# A nanobody against rice Clot, side chain by side chain

The starting design is a nanobody that rests its CDR1 and CDR3 loops on the thioredoxin-like protein Clot from Oryza sativa subsp. japonica. All structures and binding outcomes here are computed predictions, not measurements.

Target sequence: MTVEKVDATVADFDAHFDKLFAAGDDAEGKVKLLLFLADRDASSNQTWCPDCNVAEPVIYDRVEAAAKGKEKDVVLLRAYVGDKPTWRDPAHPWRADPRFRLTGVPTLIRWENGAAAARLGDDEAHLADKVDAVVNAAN

Starting design: QLQLVESGGGLVQAGGSMRLSCAASGSIHPFNMGWHRQAPGKQRELVAAILGDSTDIDDSVKGRFTISRDNTKNTVYLQMNSLKVEDTAVYYCARLSESRPNGFYWGQGTQVTVSS

This is the structural model for those sequences.
């Protein structure tokens, strides 16, 4: 019933991902979540993407509720895509990455058995019932 | 997936009024929502947008068109008054997405035809 939050940039993402999301280490039913977000503006603590700013409070509220109501721990890896120019470059590494094929932010992924088991894009990541479905999905 | 469905279009006489509705399949709270239009042979253009309590209305329709929304019904409205033949177009509901390559989620459009 804990939430471990880890933050990553493009530069250190693989190190965090490999450590936290190792294949075959799904025993005990730990819930593994990826949340791709726009970078924050240093002065406001808001991201440059309004969709992220709307979705984040909903996502964190539902994740915390799930951790309280379940016998399972949650790992939440928050992956920042970079500033707006960095993200809008079509060569951005996570756009072509076959694990994610990222098309927008926020994107919430439940990671199970070495693959994306459930996913919400920027059109639905603010919807509490959809977030609950991703976070609380059986197996 | 977000769906936007426009309704309320049709034929109206110049000087008349018409109200367009855009029903969203999920919550539109507090997203940047808007109405765009495309007249025959023209580029699609922004008509009005709403974000929270703030509105932005194109100068060509300012004073005649009003945008509003009902978050409990997940619906955006365009009230069009004092219609002119020049307002004839397909009207599209849109949701702005700053992170997506295409920039918007679009409805299918509703035809508004203003006769003289």
């Amino acid at each position: 019933m804990t939430v471990e939050k880890v933050d990553a940039t493009v530069a250190d993402f693989d190190a965090h991902f490999d450590k936290l999301f190792a294949a075959g280490d799904d025993a005990e039913g730990k819930v593994k979540l990826l949340l791709f977000l726009a970078d924050r503006d240093a002065s406001s603590n808001q991201t440059w993407c309004p969709d992220c700013n709307v979705a984040e409070p909903v996502i964190y509220d539902r994740v915390e509720a799930a951790a309280k109501g379940k016998e399972k721990d949650v790992v939440l890896l928050r992956a920042y895509v970079g500033d707006k120019p960095t993200w809008r470059d079509p060569a951005h590494p996570w756009r072509a990455d076959p694990r994610f094929r990222l098309t927008g932010v926020p994107t919430l992924i439940r990671w199970e058995n070495g693959a994306a088991a459930a996913r919400l894009g920027d059109d639905e990541a603010h919807l509490a019932d959809k977030v609950d479905a991703v976070v609380n999905a059986a197996n | 997936q977000l769906q936007l469905v426009e309704s309320g279009g049709g034929l109206v006489q110049a000087g008349g009024s018409m109200r367009l509705s855009c029903a969203a399949s999920g919550s539109i709270h507090p997203f940047n929502m808007g109405w765009h239009r495309q007249a025959p042979g023209k580029q699609r253009e922004l008509v009005a947008a709403i974000l929270g309590d703030s509105t932005d209305i194109d100068d060509s329709v300012k004073g005649r068109f009003t945008i509003s929304r009902d978050n409990t019904k997940n619906t955006v409205y365009l009230q069009m008054n004092s219609l002119k033949v020049e307002d004839t177009a397909v009207y599209y509901c849109a949701r702005l997405s700053e992170s997506r390559p295409n920039g918007f989620y679009w409805g299918q459009g509703t035809q508004v035809t203003v006769s003289s």

Numbering runs sequentially along each chain, without an antibody scheme. In CDR1, Pro30 and Phe31 lie against target Val54, and Phe31 also meets target Asp51 and His126. In CDR3, binder Arg95 forms a salt bridge with target Asp51, and Glu98 pairs with target Lys84 and Arg88. Binder Ser99 hydrogen-bonds to target Trp87 and Val105, while binder Ser97 and Tyr105 bond to target Asp122.

Each round edits the template, meaning the best design so far.

## CDR1 and the tip of CDR3

Round 1. What does F31R do in CDR1?

Result: The design is predicted to bind far worse. Phenylalanine lies against target Asp51, Val54 and His126, whereas the arginine variant has no reliable placement. Despite the acid nearby, a long charged chain probably suits this partly nonpolar patch poorly.

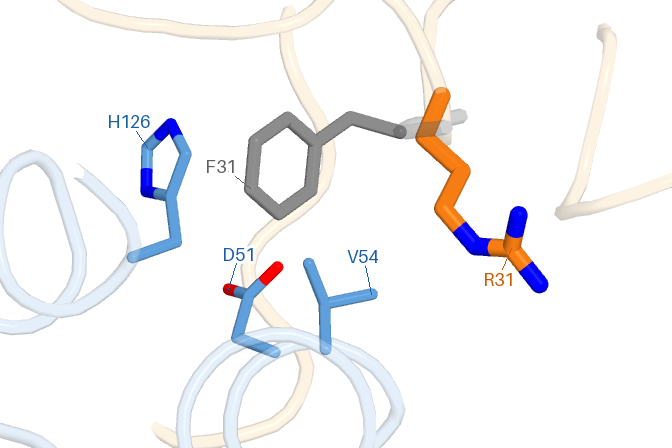
F31R, with the old side chain in gray, the new one in orange, and target Asp51, Val54 and His126 in blue. These views use one predicted model apiece and draw its polar contacts as dashes; the description keeps to bonds found in a majority of the models.

Round 2. How do H29G, S54R and P101I fare together?

Result: The rank is about the same, and the template stays. Binder positions 29 and 54 make no steady contact before or after. Pro101 grazes target Arg95 and Thr103, and isoleucine settles against that arginine. Binder Pro30 gains target His126, and Phe31 trades target Val54 for Asp123, with no evident net benefit.

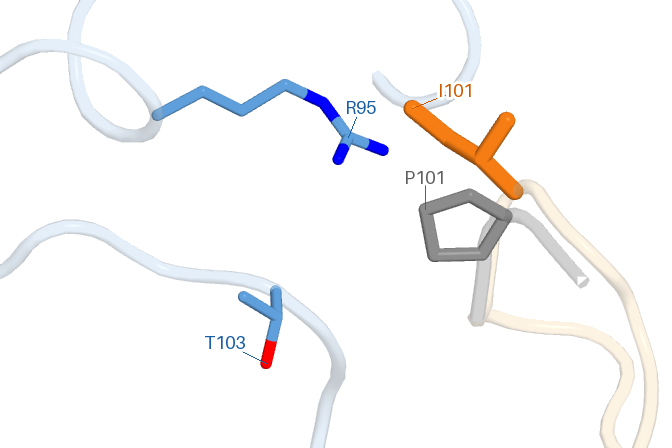
P101I beside target Arg95 and Thr103.

Round 3. What follows from R100N in CDR3?

Result: Computed binding goes down. Binder Arg100 only brushes target Thr103 and Asp122, yet the asparagine variant cannot be placed with confidence. Such light contacts explain little, though positive charge near the acidic Asp122 may help.

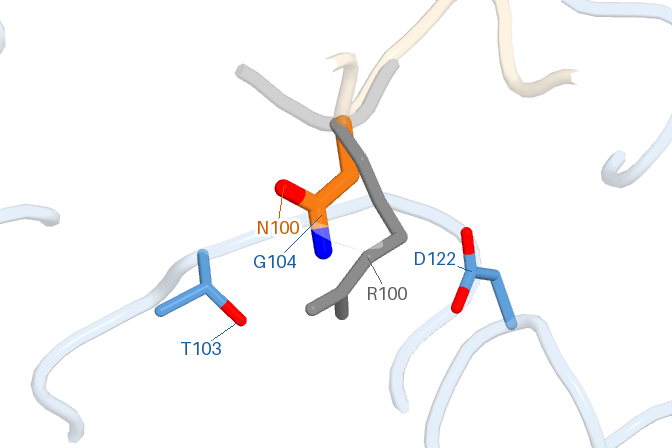
R100N with target Thr103, Gly104 and Asp122.

Round 4. What happens when S27N, F31Q and P101Y are combined?

Result: The modelled interface deteriorates sharply. In the template, the Ser27 backbone bonds to target His126, Phe31 covers the patch beside it, and Pro101 makes only glancing contact. The variant has no dependable pose. Round 1 casts suspicion on F31Q, but the edits cannot be separated.

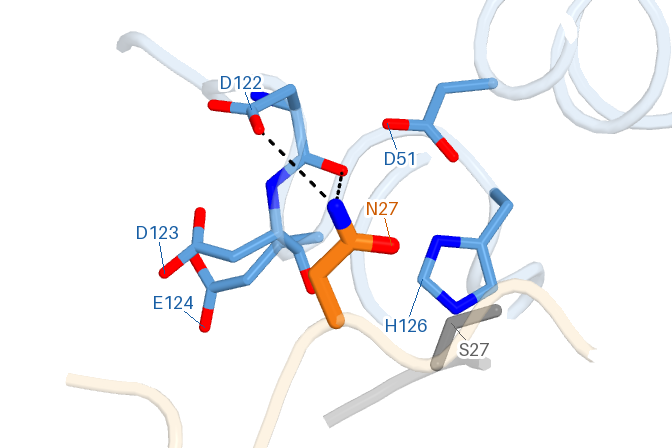
S27N, with the old binder laid onto the new pose, near target Asp51, Asp122, Asp123, Glu124 and His126.

Round 5. Where does E98N leave the design?

Result: It ranks far lower. Glutamate rests on target Pro50, forms salt bridges with target Lys84 and Arg88, and bonds to the latter through its backbone. With asparagine, no convincing complex emerges. A shorter, neutral side chain cannot form those salt bridges, which is the likely cost.

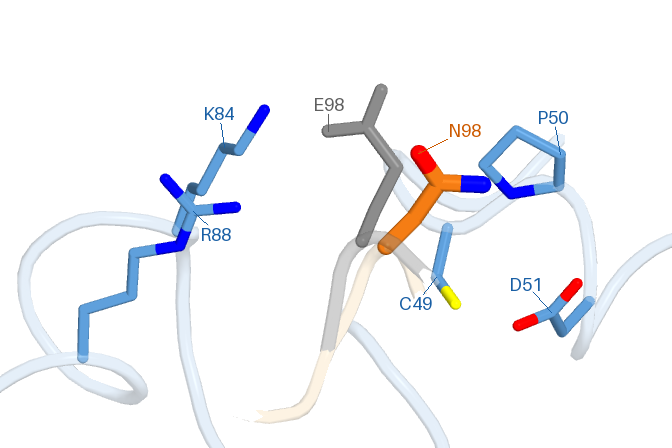
E98N among target Pro50, Asp51, Lys84 and Arg88.

Round 6. How does the interface respond to P30I?

Result: The predicted effect is about neutral, so the edit is not kept. Isoleucine retains proline's contact with target Val54 and adds target His126. Elsewhere, gains such as binder Glu98 meeting target Trp48 may be offset by the backbone hydrogen bonds lost from binder Gln1 and Ser27.

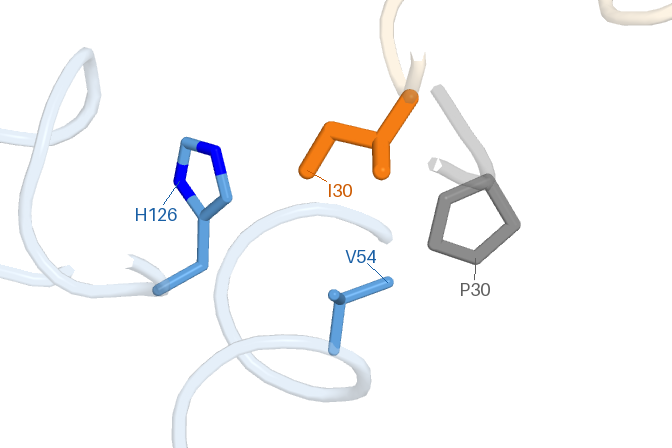
P30I next to target Val54 and His126.

## Around the target's Asp122 and Asp123

Round 7. What comes of G52Y, L96I and S97F together?

Result: The modelled interface improves, and this design becomes the template. Binder position 97 exchanges a hydrogen bond to target Asp122 for a ring lying against both Asp122 and Asp123. Even acidic residues offer carbon and backbone surface for packing.

Binder position 96 still only grazes target Asp51, and position 52 still has no steady partner. Binder Leu51 now reaches target Pro50, while binder Gln1, Leu2 and Ser27 lose backbone hydrogen bonds. The gain belongs to the edits as a group.

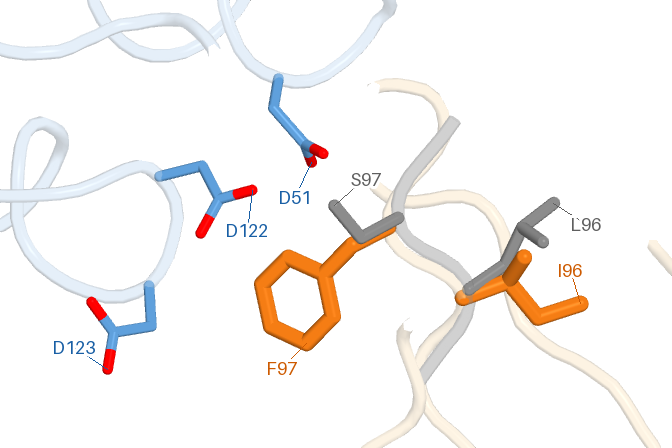
S97F and L96I with target Asp51, Asp122 and Asp123.

Round 8. What does F97N do to this template?

Result: Computed binding goes down steeply. The ring that covers target Asp122 and Asp123 is gone, and the pose becomes uncertain. Asparagine can form hydrogen bonds, as the original serine does, but that apparently cannot replace broad packing here.

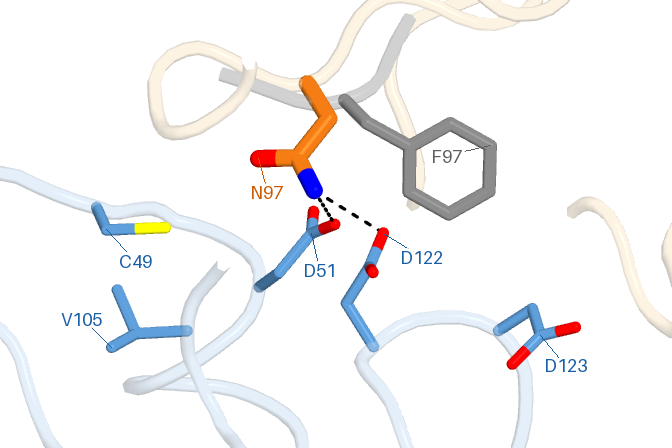
F97N near target Asp51, Val105, Asp122 and Asp123.

Round 9. How does a design with F31D, I96N and R100H compare?

Result: It is predicted to bind far worse, and no trustworthy pose appears. In the template, Phe31 touches target Val54 and His126, Ile96 skims target Asp51, and Arg100 now forms a salt bridge with target Asp122. Adding an acid while removing an arginine plausibly disfavors this acidic surface, though no single edit can be blamed.

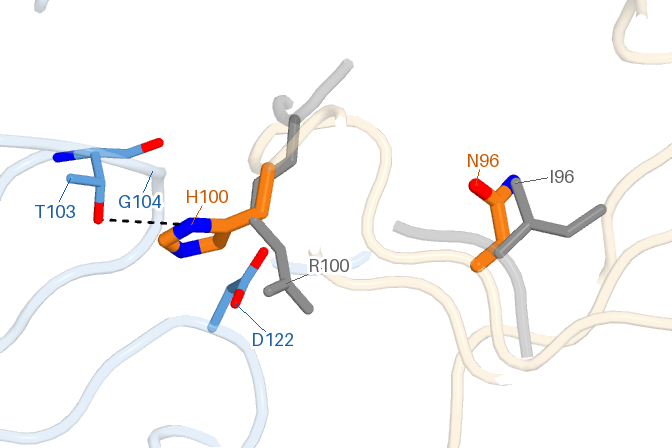
R100H and I96N with target Thr103, Gly104 and Asp122.

Round 10. What about F97K, which puts a positive charge beside the two target aspartates?

Result: The predicted effect is negative. Lysine forms salt bridges with both but packs only against Asp122, where phenylalanine covers the pair. Binder Glu98 also loses its salt bridge to target Lys84. Charged groups must shed water to pair, which may be why the new bridges do not repay the loss of the ring.

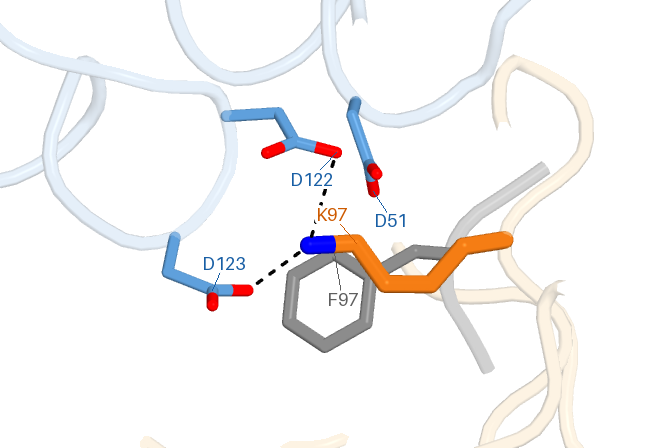
F97K beside target Asp51, Asp122 and Asp123.

## CDR1 and CDR2 along the target's Pro50 and Val54

Round 11. What is the effect of P30W?

Result: Computed binding is essentially unchanged, and proline stays. Tryptophan leans on target Val54 just as proline does, and its much larger surface finds no additional partner.

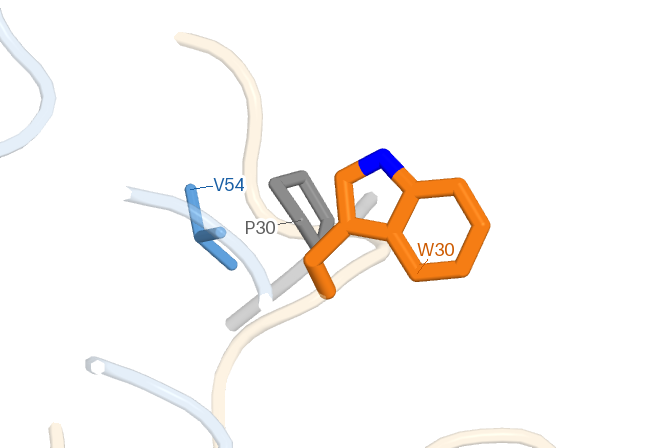
P30W next to target Val54.

Round 12. Where does F31L rank?

Result: It ranks higher and becomes the template. Phenylalanine touches target Val54 and His126, while leucine keeps only His126. Binder Tyr52 now settles onto Val54, although binder Ser99 loses target Gly104. The smaller side chain may leave room for CDR2 to share the patch.

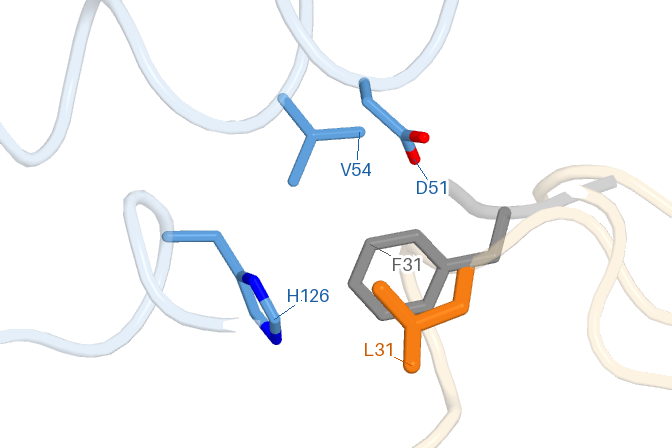
F31L with target Asp51, Val54 and His126.

Round 13. What happens with Y52G, which restores the starting residue?

Result: The modelled interface deteriorates. Tyrosine rests against target Val54, but glycine has no side chain to offer, and binder Leu51 loses target Pro50 as well. New contacts from binder Ser99 and Pro101 do not appear to compensate. This isolates a contribution from Tyr52, at least alongside Leu31.

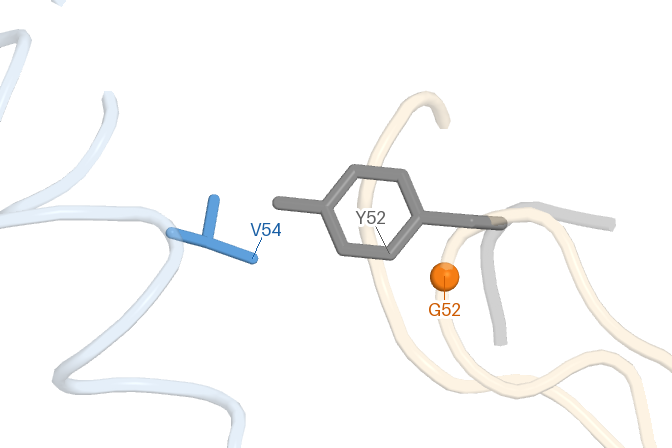
Y52G beside target Val54.

Round 14. How does P30N fare?

Result: The variant is predicted to bind worse. Proline sits against target Val54, which asparagine hardly reaches. Binder Leu31 takes up that valine and binder Gln1 and Ser27 regain hydrogen bonds, but Leu51 and Tyr52 in CDR2 lose their packing. Since isoleucine and tryptophan are tolerated in earlier templates, position 30 seems to need nonpolar surface more than a particular shape.

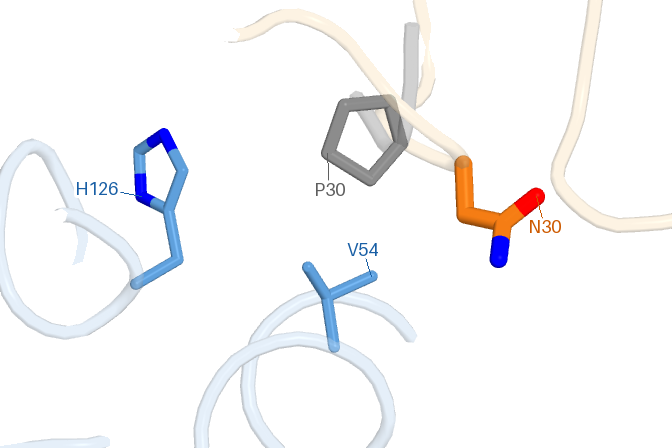
P30N near target Val54 and His126.

Round 15. What does N32L bring?

Result: Computed binding goes up, and the edit joins the template. Both side chains only brush target Pro50, so direct contact does not explain the gain. Elsewhere, binder Ser99 regains target Gly104, Tyr105 adds a hydrogen bond to target Asp123, and Glu98 loses packing against target Lys84 while keeping the salt bridge. Leucine may subtly alter how the loops sit.

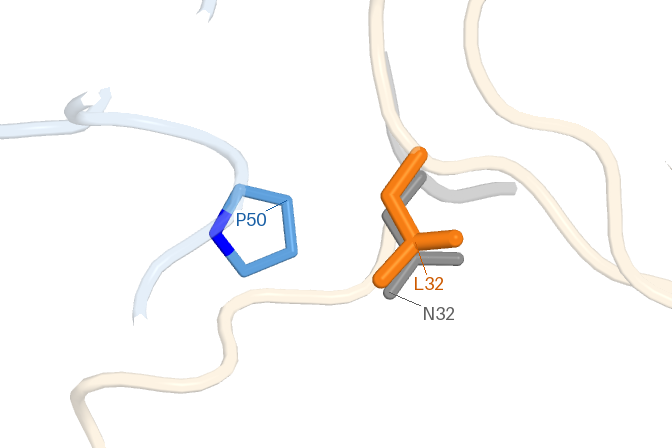
N32L next to target Pro50.

## The CDR3 contacts and binder position 31

Round 16. What follows from F97V?

Result: The predicted effect is strongly negative. Phenylalanine spans target Asp122 and Asp123, whereas the valine variant finds no reliable seat. Being nonpolar is evidently not enough, and a short, branched side chain probably lacks the ring's reach and flat face.

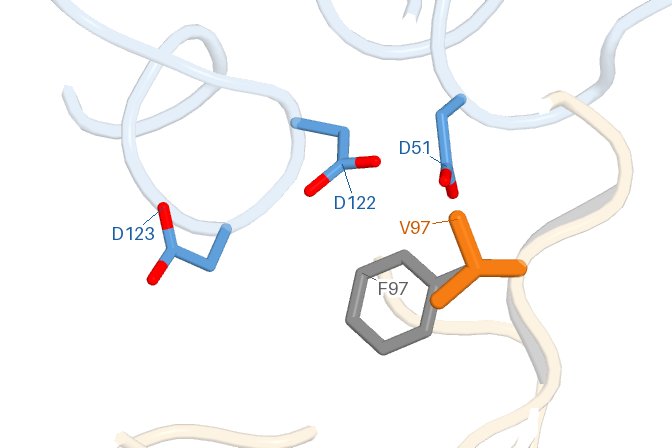
F97V with target Asp51, Asp122 and Asp123.

Round 17. How does E98W compare with the template?

Result: It ranks far lower. Tryptophan preserves the contact with target Pro50 and the backbone hydrogen bond to target Arg88, but it merely lies against target Lys84 where glutamate forms a salt bridge. With both a small and a large neutral replacement faring badly, the negative charge looks like the important feature.

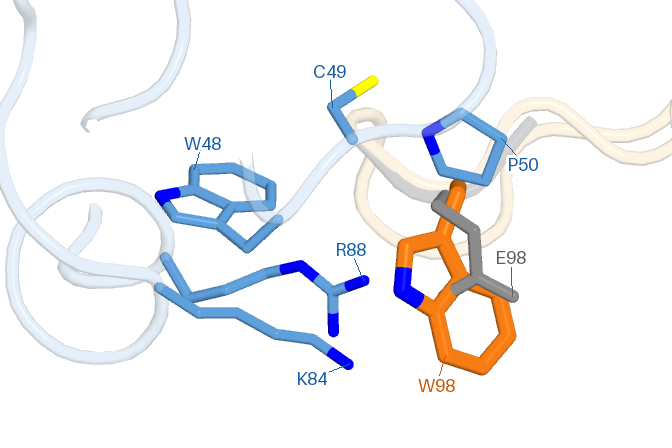
E98W among target Trp48, Pro50, Lys84 and Arg88.

Round 18. What does L31T do?

Result: The design is predicted to bind about as well, and the template keeps leucine. Threonine holds the same contact with target His126. Binder Arg95 gains a hydrogen bond to the backbone of target Asp122, while Tyr105 loses its bond to target Asp123. A compact, uncharged side chain seems sufficient here, even with a hydroxyl.

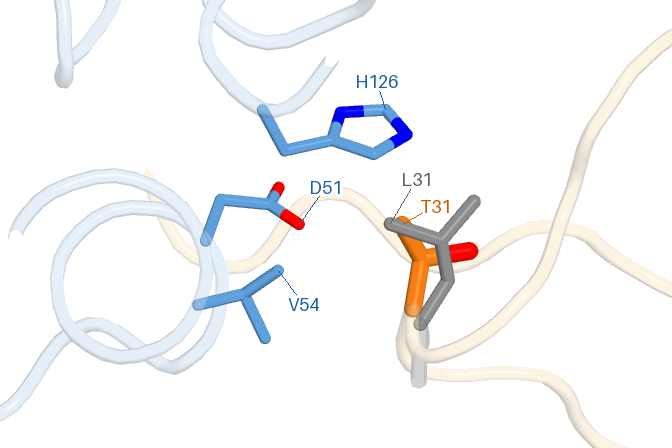
L31T near target Asp51, Val54 and His126.

Round 19. What comes of combining L31Q, E98I and S99Y?

Result: The modelled interface deteriorates severely, leaving no credible pose. In the template, Leu31 touches target His126 and Glu98 pairs with target Lys84. Binder Ser99 nestles among target Trp48, Gly104 and Val105, with hydrogen bonds to target Trp87, Val105 and Asp122. Tyrosine may be too large for that niche, but losing the glutamate could account for the outcome alone.

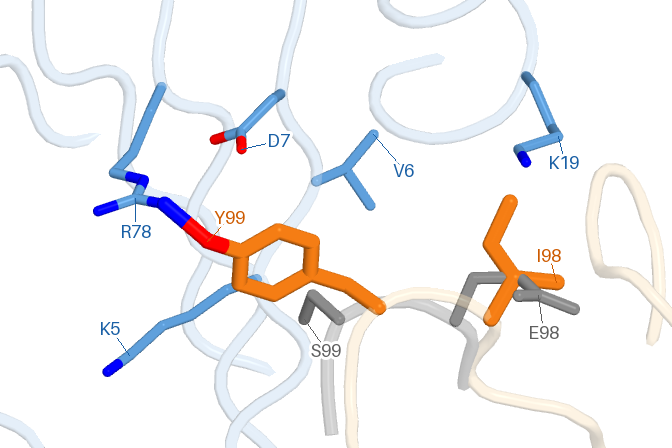
S99Y and E98I, with the old binder laid onto the new pose, near target Lys5, Val6, Asp7, Lys19 and Arg78.

## The whole interface

The best design overall comes from round 15. It carries F31L, N32L, G52Y, L96I and S97F, has a confidently modelled interface, and is predicted to bind far better than the start.

Final design: QLQLVESGGGLVQAGGSMRLSCAASGSIHPLLMGWHRQAPGKQRELVAAILYDSTDIDDSVKGRFTISRDNTKNTVYLQMNSLKVEDTAVYYCARIFESRPNGFYWGQGTQVTVSS

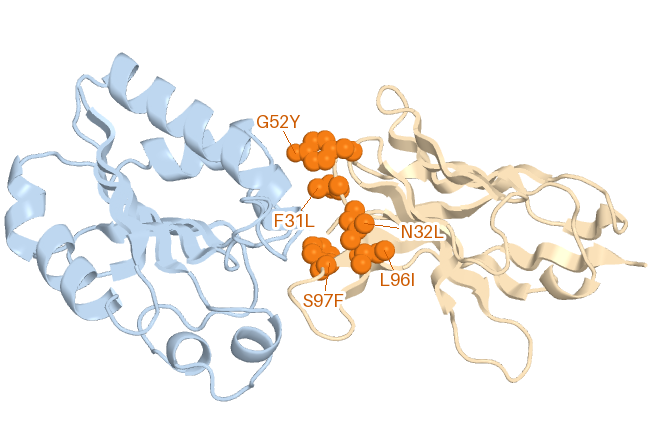
The final complex, with the target in pale blue, the binder in pale orange, and side chains that differ from the start as orange spheres.

What does this target want from a binder? In CDR3, the predictions favor phenylalanine at 97 lying across target Asp122 and Asp123, and glutamate at 98 facing target Lys84 and Arg88. Arginines at binder positions 95 and 100 pair with target Asp51 and Asp122, while Ser99 and Tyr105 supply hydrogen bonds. Of these four, only Arg100 is tested alone.

In CDR1 and CDR2, the predictions favor a nonpolar residue at 30 and tyrosine at 52 against target Val54, with a compact, uncharged residue such as leucine or threonine at 31 against target His126. Binder Leu51 covers target Pro50, and leucine at 32 seems to help indirectly.

They disfavor arginine at binder position 31, asparagine at 30 or 100, glycine at 52, and neutral replacements for Glu98. They also disfavor trading the ring at 97 for asparagine, valine or lysine, even though lysine gains salt bridges.